# Substitutions in a minibinder against ribosome-recycling factor

Our target was bacterial ribosome-recycling factor, with this sequence: MDTSVISLKMQKVVDSVMADISGIRTGRATPSLVENIMVPAYGGTQMMRVLEVASITAPDTTMLVISPWDKSIIGDIRKGILEANMGMNPSIDGEVIRISFPPLTTEDREKYVKLLSQKLENGKVMIRSVRADEMHDIKKSSEDKIITEDEKKDAESKIQELTDLYIGKIETLGESKKQELLTI

We began from this 72-residue minibinder: SEDAMLRPRVSRMLYAMHRNYEGVERELQYMKENLDDPEVQRKLYEFFEKYGHLPEDELVRRFLEFVRELMQ

Structure prediction before any mutation:
Amino acid sequence: MDTSVISLKMQKVVDSVMADISGIRTGRATPSLVENIMVPAYGGTQMMRVLEVASITAPDTTMLVISPWDKSIIGDIRKGILEANMGMNPSIDGEVIRISFPPLTTEDREKYVKLLSQKLENGKVMIRSVRADEMHDIKKSSEDKIITEDEKKDAESKIQELTDLYIGKIETLGESKKQELLTI
Amino acid sequence: SEDAMLRPRVSRMLYAMHRNYEGVERELQYMKENLDDPEVQRKLYEFFEKYGHLPEDELVRRFLEFVRELMQ
Repeated sequence: MDTSVISLKMQKVVDSVMADISGIRTGRATPSLVENIMVPAYGGTQMMRVLEVASITAPDTTMLVISPWDKSIIGDIRKGILEANMGMNPSIDGEVIRISFPPLTTEDREKYVKLLSQKLENGKVMIRSVRADEMHDIKKSSEDKIITEDEKKDAESKIQELTDLYIGKIETLGESKKQELLTI
Repeated sequence: SEDAMLRPRVSRMLYAMHRNYEGVERELQYMKENLDDPEVQRKLYEFFEKYGHLPEDELVRRFLEFVRELMQ
């Protein structure tokens, strides 16, 4: 059985979960929040990461400061961050961009932990749906005598192993994000 | 056109300097303050004409030396 197609399908689910939970803001300002945002540098002639065009610092847990190497594109950088639509409000202050991250209340943190749990469970349901589709295909192949009973059992075992692996990947993503939400 | 090519290259060099070297804050600041100076731009253009083909590690090293010479 070629498991590479199944692994690719399950990895797409994990990638979707990662993207989905990345939109849950933490209360902690870290450079990773903006580093990989693509900005339309030099009037949009070059799409560059914030990391490439500026130094990024966090003077405290509530603020990021973005200092462009070339101050002529500070407007382009701000525009790119706004267009990323991640709930950030970058403000130009002289030659730097400041982004405020007000502290989350206990109520906010509880709400976001609950939202995170829901998104993770949806991802696991999607992994189990991939498993169900593949189990159906295996059953059909066995009924059509394309594979033996031993080949069916081996295929089912491999699909379950992949399912457990990719559910584990989702759980790891969730624990990492939960730690970010609970860190002040 | 040529100016459009120079500034992105300088930004990438400053990023590489920042990533690869410690104690270069003064060099980084100098470039931030002087990138708009036409004489600095001319020297930068000449630098990339002469060395722009080099592998990144070597190019960044020479760029740091070049900035230090500008600062004299």

Every structure here was computed rather than measured, as was every verdict on whether a change helped binding, hurt it or left it alone.

## L14→M

Let's begin on the binder's first helix, where L14 rested against W69, a tryptophan in a target loop. The candidate L14→M was predicted to strengthen binding, and it became the incumbent, the design on which further substitutions were made.

The methionine still lay against W69, while binder R12 lost its contact with target M48. Those contacts alone don't explain the gain, though a flexible, unbranched side chain may have settled more comfortably on the indole ring.

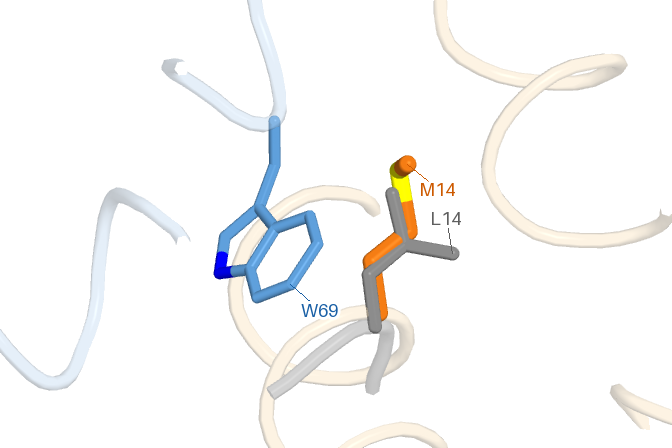
Here is L14→M beside target W69, with the old side chain in gray, the new one in orange and the target in blue. Each close-up shows one of several predicted models, with close polar atoms joined by dashes; the text goes by what most predictions agree on, which may be fewer bonds.

## E27→A

On the second helix, E27→A trimmed a glutamate that had no lasting contact with the target. Computed binding stayed about the same, and we kept the incumbent.

The alanine made no lasting contact either, although binder R12 regained its contact with target M48. Presumably this glutamate's charge mattered little to the interface.

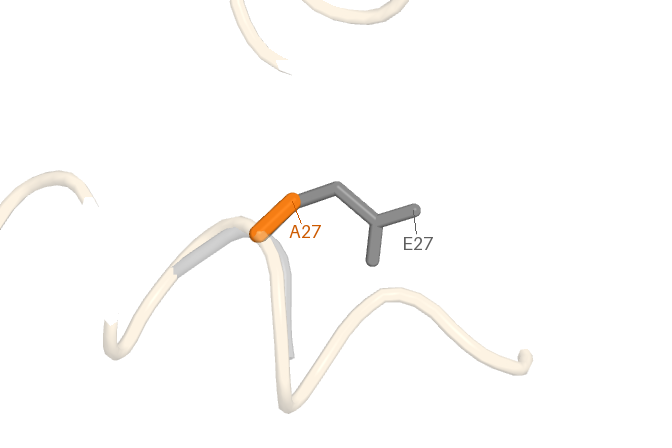
This view shows E27→A, with no target residue near enough to draw.

## R12→E/M14→I

Next came a pair on the first helix, R12→E/M14→I. In the incumbent, R12 had no steady partner, and M14 leaned on target W69. This candidate was a far poorer predicted binder, and it was dropped.

It could not be placed reliably on the target, so we have no new contacts to inspect. Reversing the charge at position 12 may have hurt, or isoleucine, which branches close to the backbone, may have fitted badly beside W69. We can't separate the two.

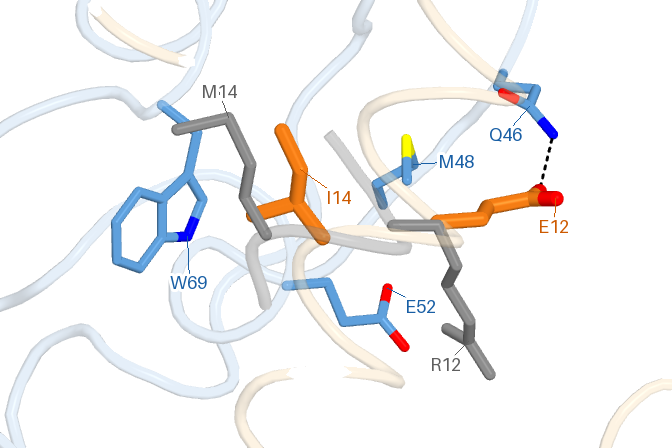
R12→E/M14→I appears with target Q46, M48, E52 and W69.

## L28→V

Binder L28 reached target W69 from the second helix, and L28→V shortened it by a carbon. Predicted binding was essentially unchanged, so the leucine stayed.

The valine still touched W69. Elsewhere, binder S11 gained a hydrogen bond to target Y42, and binder R12 met target M48. A somewhat smaller hydrophobic residue could apparently do the job at this position.

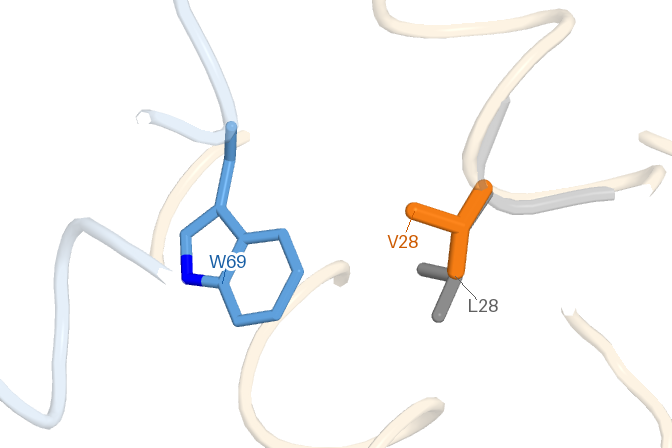
Here we see L28→V next to target W69.

## M14→W

Now return to binder M14 and its contact with target W69. With M14→W, a flexible chain became a large aromatic ring system. Computed binding went down sharply, and the incumbent kept its methionine.

The new tryptophan touched target A54 as well as W69, but consider its neighbours. Binder H18 and L28 both lost W69, and binder R7 lost a backbone hydrogen bond to target Y42. The likely lesson is that the bulky ring crowded out other side chains that had shared W69.

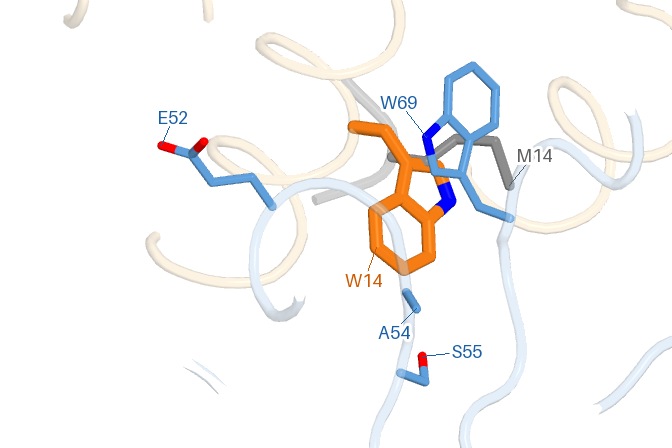
M14→W is drawn among target E52, A54, S55 and W69.

## R7→E

R7, on the binder's first helix, lay against the target loop residues Y42 and D70, with a backbone hydrogen bond to the former and a salt bridge to the latter. R7→E reversed its charge. The candidate was predicted to bind far worse and was set aside.

No dependable bound arrangement emerged. Glutamate would have removed the salt bridge and put a negative charge near the negative D70, which offers a plausible explanation.

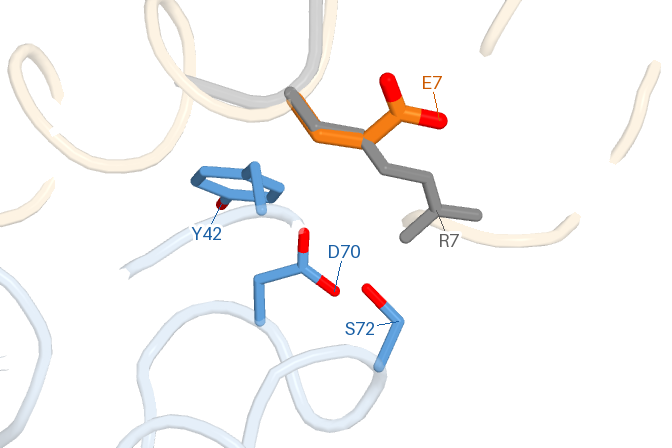
R7→E is shown with target Y42, D70 and S72.

## S11→R

One helical turn along, binder S11 only grazed target Y42, E52, V53 and W69. S11→R gave it a long, positively charged side chain. This substitution was predicted to weaken binding greatly, and the incumbent stood.

The binder's position on the target became uncertain. You might have expected arginine to pair with target E52, but there was probably too little room among those residues for such a large, charged group.

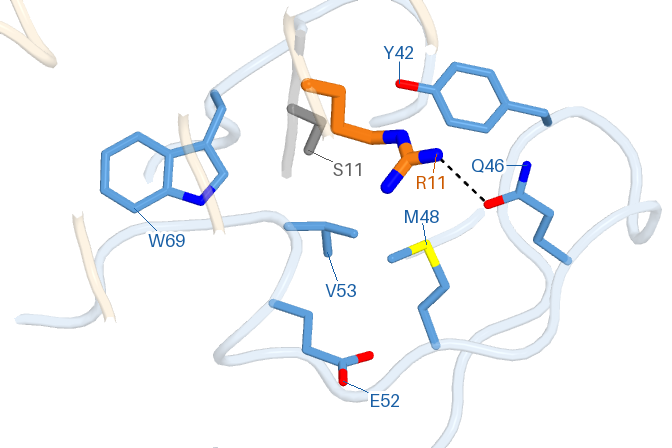
Target Y42, Q46, M48, E52, V53 and W69 accompany S11→R in this view.

## R7→W

R7→W put a neutral aromatic residue in place of the arginine that touched target Y42 and paired with target D70. The result was a much poorer predicted binder, which we did not keep.

There was no trustworthy model of its contacts. Tryptophan can stack against tyrosine, but it cannot form a salt bridge, so bulk and ring surface seemingly could not replace what arginine supplied.

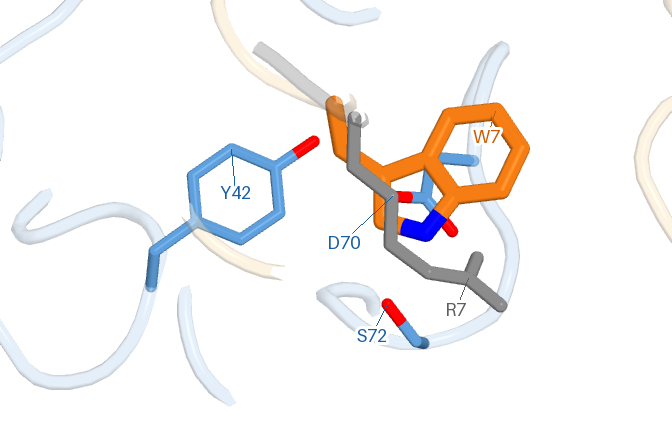
Here is R7→W near target Y42, D70 and S72.

## P8→Y/Y15→N

P8→Y/Y15→N added a ring at one point on the first helix and removed one at another. Binder P8 had touched target Y42 and Q46, while binder Y15 had rested on target L51, E52 and W69. Computed binding went down, and the pair was not adopted.

Y8 kept Y42 and exchanged Q46 for M48. N15 kept E52 and W69 but lost L51, and binder R7 lost its backbone hydrogen bond to target Y42. An awkward fit of the new tyrosine or the loss of hydrophobic contact with L51 could have contributed, but this candidate isolated neither.

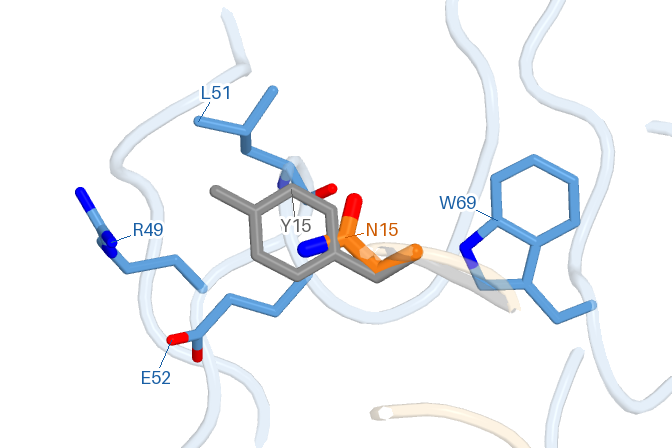
The Y15→N half of the pair is shown with target R49, L51, E52 and W69.

## R7→A

R7→A cut the side chain that engaged target Y42 and D70 back to a methyl group. This candidate was predicted to bind much worse, so the arginine remained.

Its placement on the target was unresolved. Still, alanine is informative, because it brings neither a repelling charge nor extra bulk. Taken with glutamate and tryptophan, it suggested that losing arginine was itself costly, most likely because of the salt bridge and the packing of its long side chain.

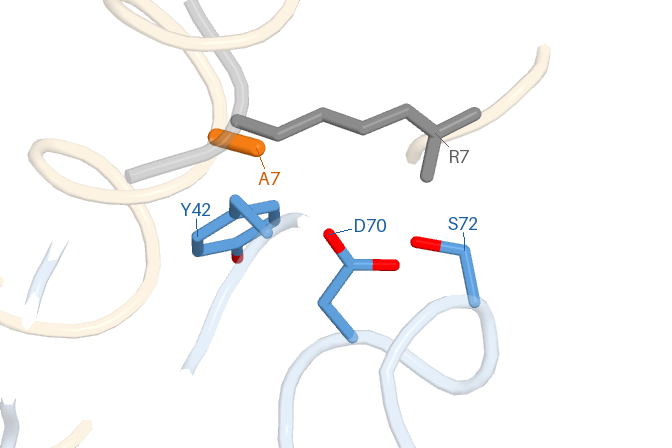
R7→A appears alongside target Y42, D70 and S72.

## Y15→Q/L28→I

Y15→Q/L28→I involved two binder helices. Y15 had been in contact with target L51, E52 and W69, and L28 with W69. Together, the substitutions were predicted to weaken binding severely, and both were discarded.

We had no reliable complex to examine. Both old residues bordered W69, so removing a ring and moving a branch point at once may have disturbed the packing around it. We can't say which mattered more.

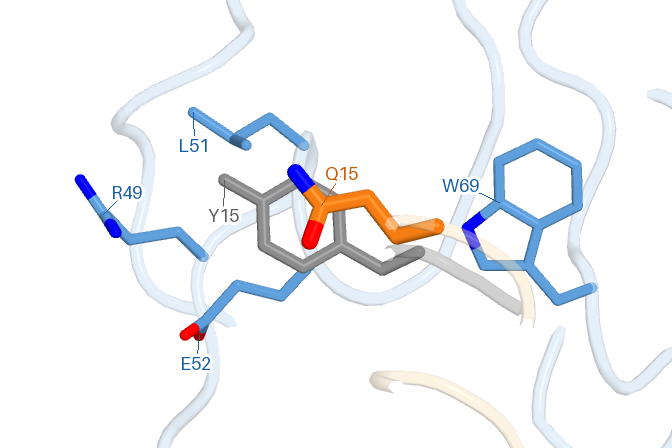
This close-up shows Y15→Q with target R49, L51, E52 and W69.

## Y15→W/K32→F

Y15→W/K32→F enlarged the ring that met target L51, E52 and W69, and replaced a second-helix lysine that hydrogen-bonded to target S67 and lay along W69. Computed binding fell steeply, leaving the incumbent in place.

The prediction did not settle on a convincing binding mode. Phenylalanine has no side-chain donor for a hydrogen bond to S67, and tryptophan may have been too large at position 15. Either or both could have been responsible.

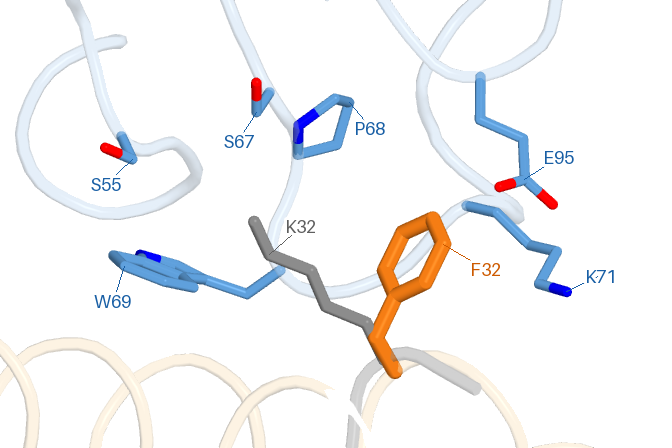
K32→F is drawn with target S55, S67, P68, W69, K71 and E95.

## K32→Y/L35→F

In K32→Y/L35→F, aromatic rings replaced the lysine at target S67 and W69 and a binder loop leucine that touched target D70. This was a far poorer predicted binder, and it went no further.

Its contacts could not be assigned with confidence. Tyrosine can donate a hydrogen bond, but its rigid ring cannot follow the path of a lysine. Both candidates with a ring at position 32 fared badly, which hints at a preference for a slender side chain, although each carried a second substitution.

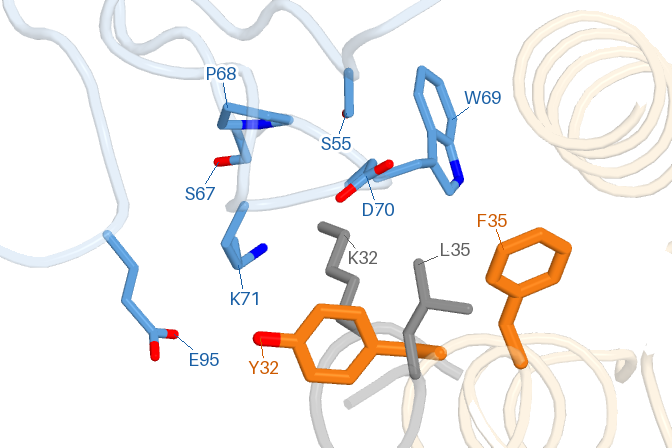
Here K32→Y/L35→F appears with target S55, S67, P68, W69, D70, K71 and E95.

## A4→V/P8→I

Let's move to the start of the first helix, where A4 had no steady partner and P8 touched target Y42 and Q46. A4→V/P8→I put branched hydrophobic residues at both positions. The candidate was predicted to bind better, and it became the incumbent, with M14 carried along.

V4 now reached target Y42 and T45, while I8 kept Y42 and Q46 and added M48. The gain came even though binder R7 lost its backbone hydrogen bond to Y42 and binder D36 came close to the similarly charged target D70. Broader hydrophobic cover around Y42 probably outweighed those costs, but the credit belongs to the pair.

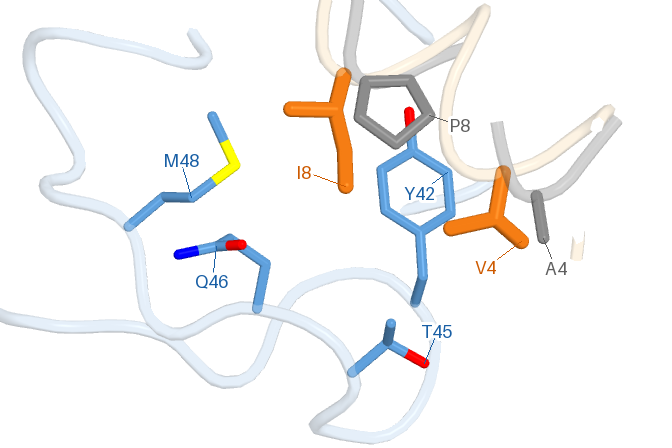
A4→V/P8→I is shown against target Y42, T45, Q46 and M48.

## S11→V

In this incumbent, binder S11 only brushed target Y42, E52, W69 and D70. S11→V exchanged its small polar side chain for a slightly larger nonpolar one. Computed binding went up, and this candidate took over as the incumbent.

The valine nestled against target V53 and W69, while binder I8 lost contact with target M48. Recall how badly arginine fared here. Together, the results suggest a small hydrophobic recess that serine underfilled, valine suited and arginine could not fit.

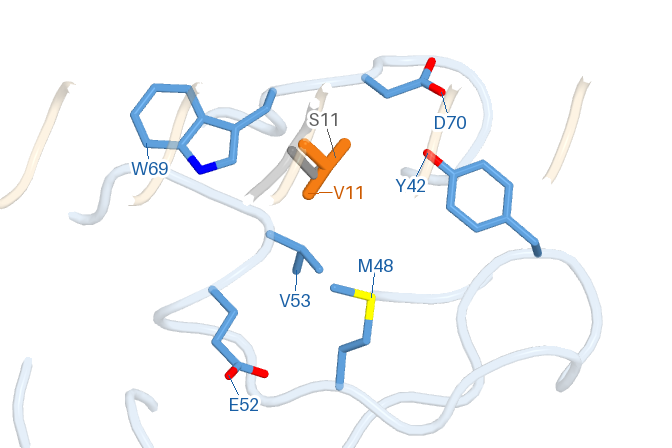
Here is S11→V among target Y42, M48, E52, V53, W69 and D70.

## M14→L/Y15→N

M14→L/Y15→N restored the original leucine where methionine touched target W69, and shortened the tyrosine that now rested on target L51 and E52. Predicted binding was about level, so the incumbent was retained.

L14 still met W69, and N15 kept E52 while losing L51. That may surprise you, since methionine had beaten leucine earlier and asparagine had been part of a poorer candidate. The contacts don't explain it, though the new packing at positions 4, 8 and 11 may have made the interface more forgiving.

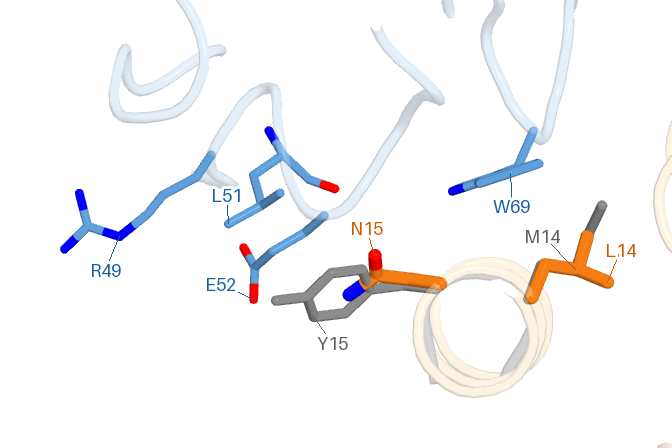
M14→L/Y15→N is drawn with target R49, L51, E52 and W69.

## A4→V/P8→I/S11→V/L14→M

The best design overall carried A4→V/P8→I/S11→V/L14→M, all on the first helix. It was a far better predicted binder than the starting design, and its interface was modelled with confidence.

Here is its sequence: SEDVMLRIRVVRMMYAMHRNYEGVERELQYMKENLDDPEVQRKLYEFFEKYGHLPEDELVRRFLEFVRELMQ

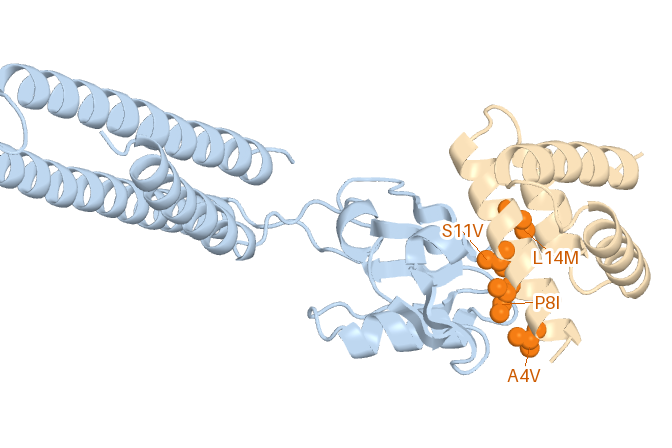
The whole final complex is shown with the target in pale blue, the binder in pale orange and the side chains that differ from the start as orange spheres.

So what does this target want from a binder? The predictions favored close packing around two target loop aromatics, Y42 and W69, together with a salt bridge from binder R7 to target D70. Every replacement tried for that arginine sharply lowered computed binding.

Around target Y42, they favored branched hydrophobic residues at binder positions 4 and 8, tested together as valine and isoleucine. At binder position 11, they favored a compact valine against target V53 and W69. Binder M14, H18, L28 and K32 completed the cover of W69, with K32 also hydrogen-bonding to target S67. Binder Y15 rested on target L51 and E52, and binder L35 on target D70. There was some latitude: valine was tolerated at 28, as was leucine at 14 with asparagine at 15 in the improved design.

As for what to avoid, the predictions argued against removing R7, putting a long charged residue at 11, or crowding W69 with tryptophan at 14. With less certainty, because these came only in pairs, they also disfavored rings at 8, 32 and 35, a larger ring at 15, and the combinations R12→E/M14→I and Y15→Q/L28→I. What they favored was moderately sized hydrophobic side chains along the first helix, with the salt bridge left intact.